# A nanobody against a Pseudomonas DUF1652 protein

The target was a DUF1652 domain-containing protein from an unclassified Pseudomonas.

Target sequence: MFLSALELRNIIESSFLPKRCQCSLSPDLKMTVKVFAEDGTDTLDLLRTDIDAQHLNSCREIHELIAGLRSDLYHHHGENEHHEVLGKAL

Starting nanobody, numbered sequentially: QVQLQESGGGLVQAGGSLRLSCAVSGITSPIPLSYWYRQAPGKQRELVAIISIYGVAAYADSAKGRFTISRDNTKNTVYLQMDNLKPEDTAVYYCNALTSRGDYWGQGTQVTVSS

Predicted structure:
Amino acid sequence: MFLSALELRNIIESSFLPKRCQCSLSPDLKMTVKVFAEDGTDTLDLLRTDIDAQHLNSCREIHELIAGLRSDLYHHHGENEHHEVLGKAL
Amino acid sequence: QVQLQESGGGLVQAGGSLRLSCAVSGITSPIPLSYWYRQAPGKQRELVAIISIYGVAAYADSAKGRFTISRDNTKNTVYLQMDNLKPEDTAVYYCNALTSRGDYWGQGTQVTVSS
């Protein structure tokens, strides 16, 4: 086991601050990530379920999960900016 | 405006140690998640370590047991302590901060390990 469940949740939940994030892990190592709106309600900006945590065995795999979750969060809300930047910041 | 500046690189003999620093400016709260990357000439950029706002860390296999990521919230600074350095650790080292508003990168600091 690369990280404990607590360590993994800490890293995942921290990656969305200041947005509130709840990361839960079931006994069969399935993970659910909820990212809440910043409007003081329990409205979700992102919900991902059935994430396979048993294959998070390296720093790279954890980063790739975080990057995917952030992409899902921001692509759902920001899909219309193609006109601006093809060669900007990568 | 968030800005990151790396320092602490240089030339060191194999087996030696260096401590890299990443000073963060333009932010009023601690960085939520920070990374150290490195890139050797002709190679792809490689993730070395992650640290959360609460100090929880994870490491690449190449860094385990030799490198330690840490942070000092009073200085708003993230560190990479590199011990037992090897010639293959020669690279430009970059810090990165991941926030809900975007990703911020430093300019990099050169580490050269002579055999």

All structures and outcomes here came from computation, so the affinities are predictions rather than measurements.

## CDR2 and the loops beside it

The first mutant combined S52I, A58Y and S100Y, and in simulations it was predicted to bind far less favorably than the starting design. The nanobody's S52 had hydrogen-bonded to target N10 and rested against I11, A58 had sat against target F2 and L3, and the backbone of S100 had bonded to target Y74. The mutant could not be placed reliably. Isoleucine has no side-chain hydrogen bond to offer and tyrosine needs much more room than alanine, but no single swap could be blamed.

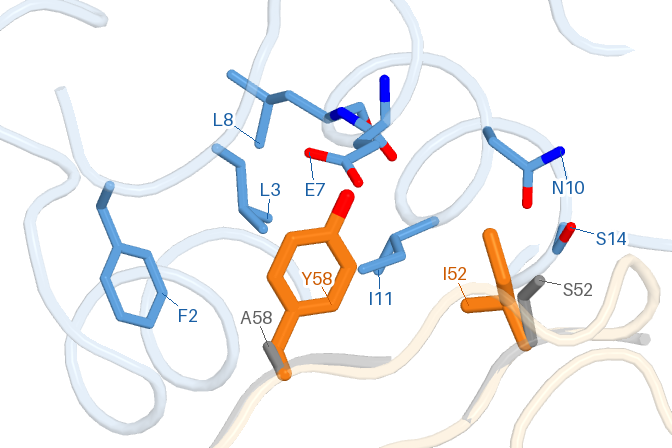
A58Y and S52I laid onto the earlier pose near target F2, L3, N10 and I11, with old side chains gray, new ones orange and target residues blue. Throughout, dashed lines are the polar contacts of just the one model drawn; some don't hold up in repeat predictions, and the text doesn't count them.

With Y59N, L98E and S100N, affinity in silico fell far below that of the starting design. The nanobody's Y59 had only grazed target F2 and C59, while L98 had lain against target R70. Glutamate might seem a natural partner for arginine, but it gives up leucine's nonpolar surface and is costly to bury. With no dependable pose, that remained one possible cause among several.

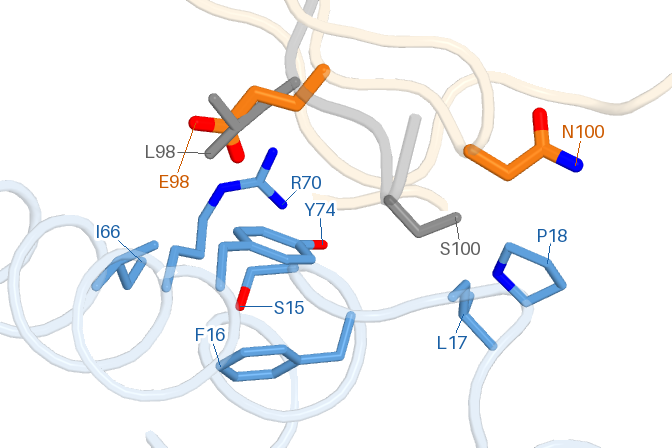
S100N and L98E laid onto the earlier pose, near target S15, P18, R70 and Y74.

The predicted affinity conferred by Y35R, S52H and Y59K trailed the start by a wide margin. In CDR1, Y35 had both leaned on target H63 and hydrogen-bonded to it. The swaps replaced that ring with a flexible cation, enlarged the residue facing target N10 and added another charge at 59. Again the model settled on no clear complex.

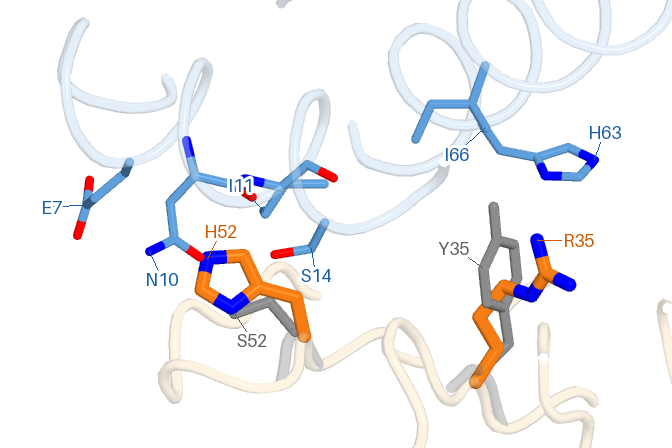
S52H and Y35R laid onto the earlier pose, near target N10, I11, H63 and I66.

The nanobody bearing Y59F alone was modelled to engage the target about as tightly as the start did. Phenylalanine brushed target F2 and C59 just as tyrosine had, so the hydroxyl apparently contributed little. The swap was not kept.

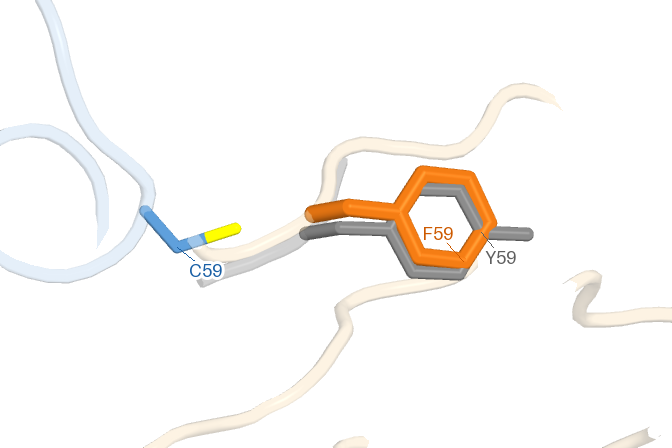
Y59F beside target C59.

Y35H was predicted to make the nanobody a far looser binder than the start, and it yielded no trustworthy pose. Histidine is aromatic and can hydrogen-bond, but it is shorter than tyrosine and probably could not reproduce its reach and ring contact with target H63. This swap stood alone, so it pointed directly to position 35.

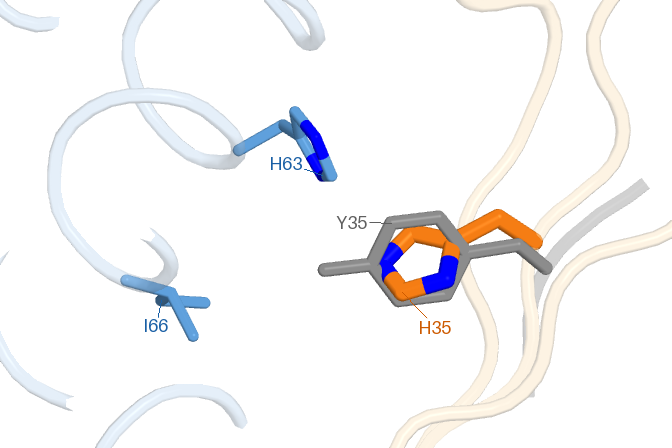
Y35H near target H63 and I66.

In simulations, the A57M mutant was predicted to bind more favorably than the start. Methionine only skimmed target L3, as alanine had, and the differences lay elsewhere. The nanobody's L33 gained contact with target I11 while S52 lost it, and framework Y37 formed a hydrogen bond to target H63. A small reseating may have been responsible, since the contacts at 57 did not explain the gain. The A57M mutant became the working design.

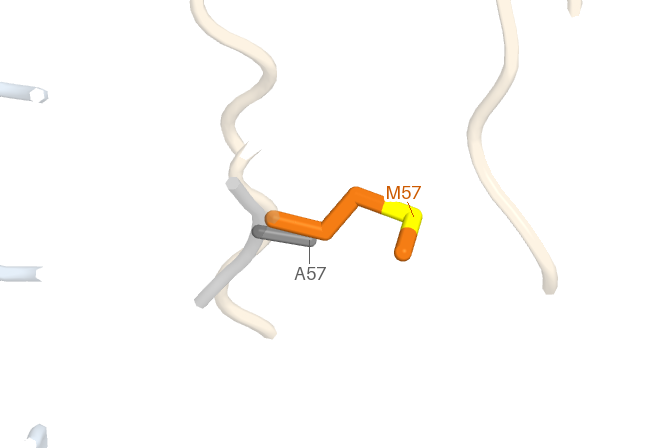
A57M, with no target residue close enough to be drawn.

## CDR3 and the surface around target R70

In silico, T99W lowered affinity sharply relative to the working design. Tryptophan kept threonine's backbone hydrogen bond to target R70 but found no steady contact for its ring. Nearby, S100 met target K19 and the G102 backbone bonded to R70. However, the nanobody lost the bond from Y35 to target H63 and a contact between framework W105 and target L90, suggesting that the extra bulk had shifted it on the surface.

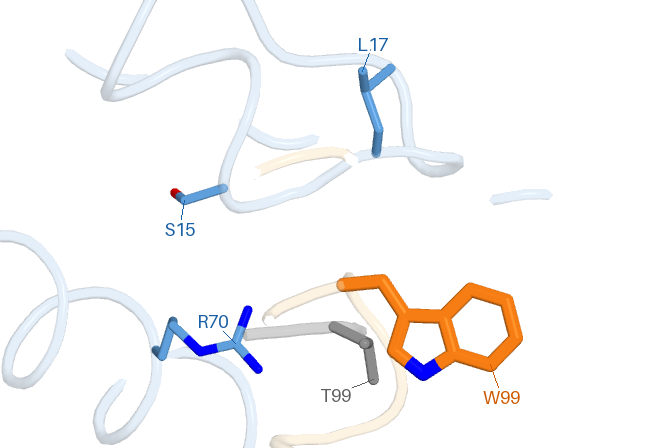
T99W near target S15, L17 and R70.

The computed affinity conferred by Y35W, T99I and R101K trailed that of the working design. W35 lay against target H63 and I66 without tyrosine's hydrogen bond, and I99 lost its hold on target R70. Where R101 had made no lasting contact, K101 touched target Y74 and bonded to R70 through its backbone, as did S100 and G102. The nanobody's Y37 also settled against H63, but its D103 lost a salt bridge with R70, and W105 left L90. The new contacts apparently did not repay those losses.

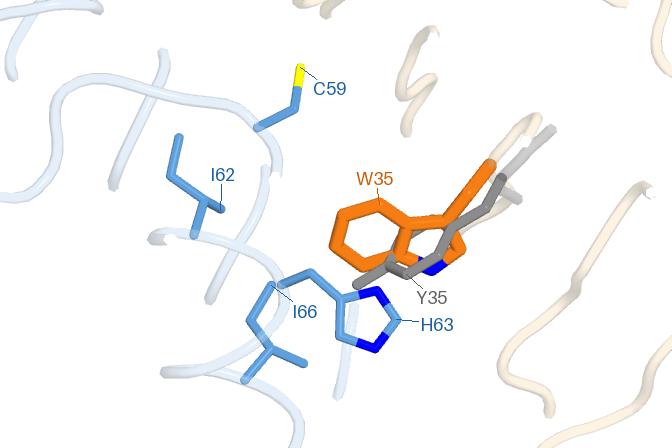
Y35W among target C59, I62, H63 and I66.

The nanobody bearing G102K was predicted to engage the target much less tightly than the working design. Glycine had barely reached target R70, and lysine made only glancing contact with R70 and Y74. The loop seemed to rearrange: S100 met target F16 and K19, R101 formed a salt bridge with target E38, and W105 lost L90. The turn may have needed glycine's flexibility, or a positive charge may have been unwelcome beside R70.

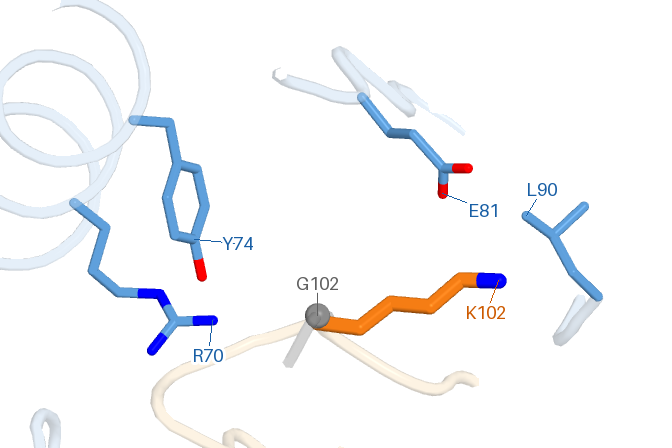
G102K near target R70, Y74, E81 and L90.

S100T was expected to make a far looser binder than the working design. Threonine kept serine's backbone bond to target Y74 and added contact with target F16 and P18, so the local contacts did not account for the drop. The visible cost was distant, where Y35 again lost its hydrogen bond to target H63.

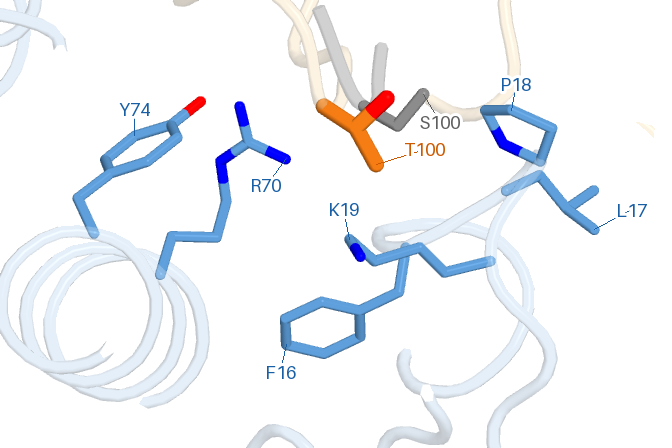
S100T near target F16, P18, K19 and Y74.

## Across the three loops

In simulations, the I53L, V56A and S100D mutant was predicted to bind far less favorably than the working design. L53 stayed as marginal to target S14 and L17 as isoleucine had been, and A56 still met target E7, N10 and I11, though with a smaller side chain. D100 traded the backbone bond to target Y74 for contact with P18, a poor partner for a carboxylate. The nanobody's S52 regained I11, but the Y35 hydrogen bond and the W105 contact with L90 both disappeared.

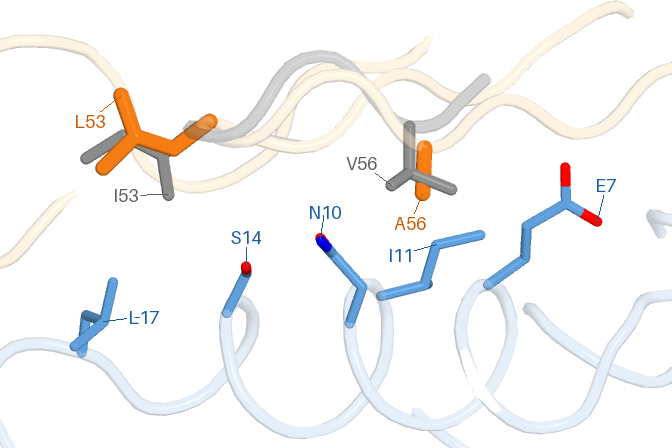
V56A and I53L near target E7, N10, I11, S14 and L17.

Affinity in silico declined steeply from the working design with D103N. Aspartate had formed a salt bridge with target R70, whereas the neutral amide merely grazed target E84 and G87. The nanobody's L98 picked up target S15, but Y35 lost its bond to H63 and W105 lost L90. The swap appeared to remove an anchor without supplying a substitute.

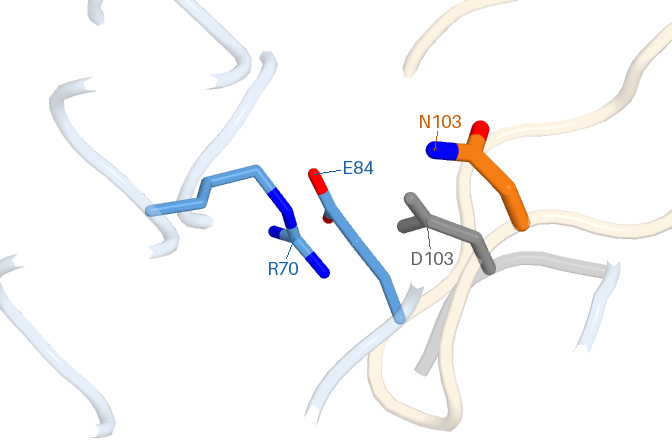
D103N near target R70 and E84.

The modelled affinity conferred by S52T, A58M and D103Q fell well short of the working design's, and no reliable pose emerged. The swaps put a branched residue against target N10, a long one against target F2 and L3, and another neutral amide in place of the salt bridge to R70. Any of them could have contributed.

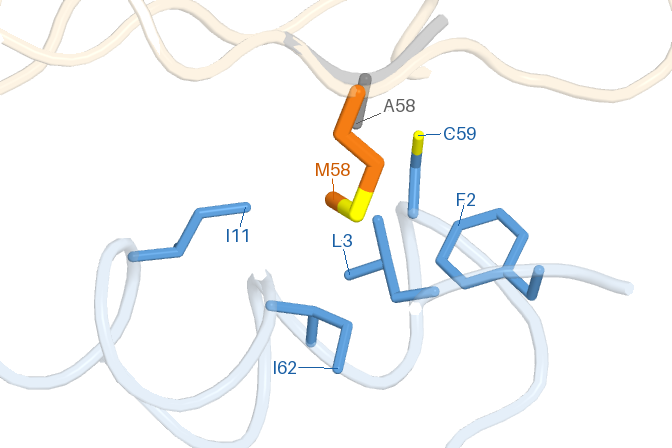
A58M near target F2, L3, I11, C59 and I62.

The nanobody bearing L33N was predicted to engage the target far less tightly than the working design, and its position on the target became uncertain. Leucine had rested against target I11 and S15. Asparagine is similar in size but polar, so the loss of hydrophobic contact was the likely cost.

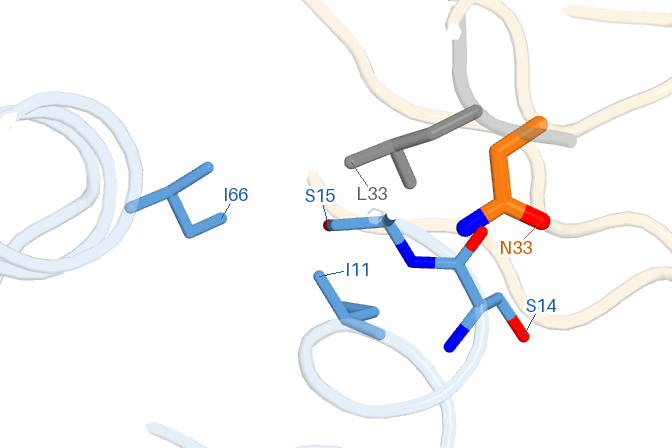
L33N near target I11, S14, S15 and I66.

Together, S52N, S100V and D103W were predicted to make a tighter binder than the working design. Where serine had bonded only to target N10, N52 hydrogen-bonded to the N10 side chain and backbone and to S14, and lay against I11 and S14. V100 gave up the backbone bond to target Y74 and rested on P18. W103 abandoned the R70 salt bridge and spread across target H63, I66, E81 and H83, hydrogen-bonding to E81 and pairing its backbone with those of H82 and E84.

Elsewhere, the nanobody's L33 moved from target I11 and S15 to I66, R45 reached target L86, Y54 met target S14, and P32 left target L17. Tryptophan's broad footing may explain why the salt bridge was dispensable here, although none of these swaps was tested alone. All three joined A57M in the working design.

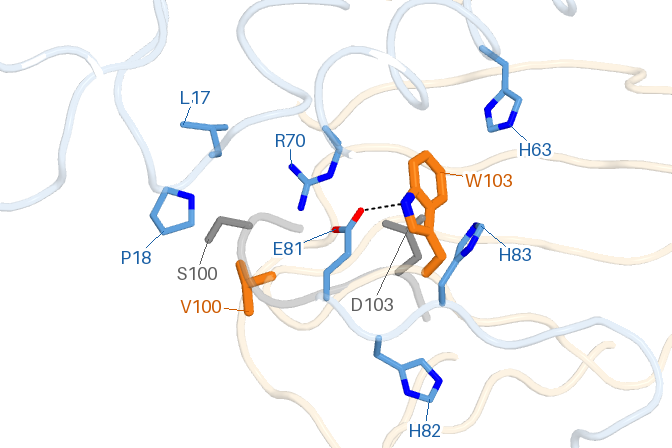
D103W and S100V near target P18, H63, R70, E81, H82 and H83.

In simulations, the N52L mutant of that background was predicted to bind far less favorably than the working design and gave no convincing complex. Leucine has roughly asparagine's shape but cannot make its hydrogen bonds to target N10 and S14, which suggested that those bonds mattered.

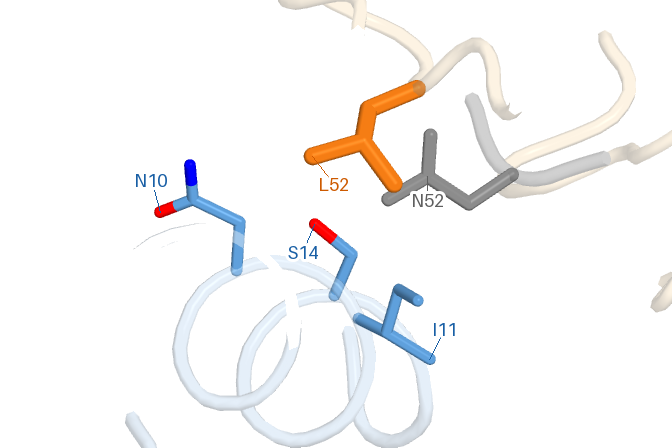
N52L near target N10, I11 and S14.

With L33H, affinity in silico dropped far below that of the working design, again without a dependable pose. The nanobody's L33 had been resting on target I66, and a polar imidazole was presumably a poor replacement. As with asparagine, the position seemed to prefer a hydrophobic side chain.

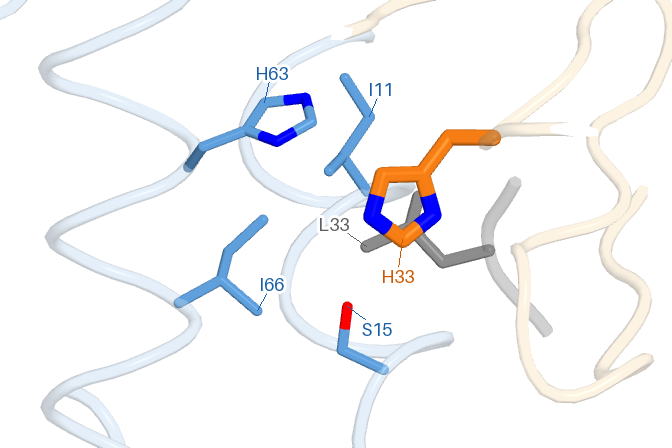
L33H near target I11, S15, H63 and I66.

## The whole interface

The best design carried S52N, A57M, S100V and D103W. It had a confidently modelled interface and was predicted to bind far better than the start.

Its sequence: QVQLQESGGGLVQAGGSLRLSCAVSGITSPIPLSYWYRQAPGKQRELVAIINIYGVMAYADSAKGRFTISRDNTKNTVYLQMDNLKPEDTAVYYCNALTVRGWYWGQGTQVTVSS

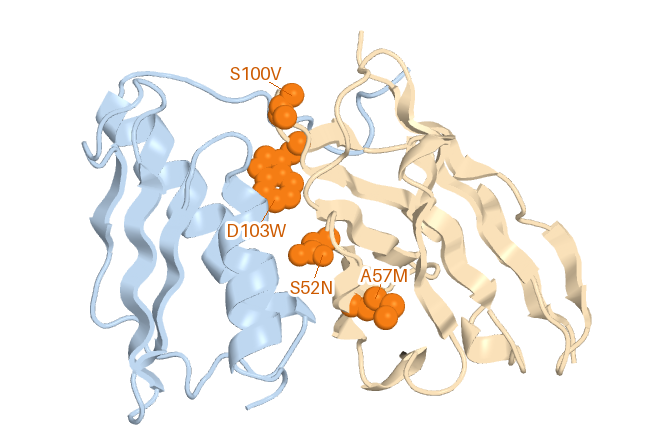
The whole final complex, with the target pale blue, the nanobody pale orange and side chains that differ from the start as orange spheres.

The predictions favored a hydrophobic L33 against target I66 and a tyrosine at 35 that both leaned on and hydrogen-bonded to target H63. In CDR2, they favored asparagine at 52 for target N10 and S14. Around it, the nanobody's V56 met target E7, N10 and I11, a small A58 met F2 and L3, and I50 and framework L47 covered C59. Methionine at 57 helped for no clear reason, and 59 accepted phenylalanine.

In CDR3, the favored combination placed L98 against target S15 and R70, valine at 100 against P18, and tryptophan at 103 between the H63 helix and the loop around H83. The nanobody's R101, Y104, W105, R45 and Y94 extended that grip along the target's loop from H82 to L86.

The predictions argued against polar residues at 33, histidine at 35, leucine at 52, tryptophan at 99, threonine at 100, lysine at 102, and removing the charge at 103 without new contacts to replace it. Local gains in CDR3 repeatedly failed to pay off when the bond from Y35 to target H63 was lost with them.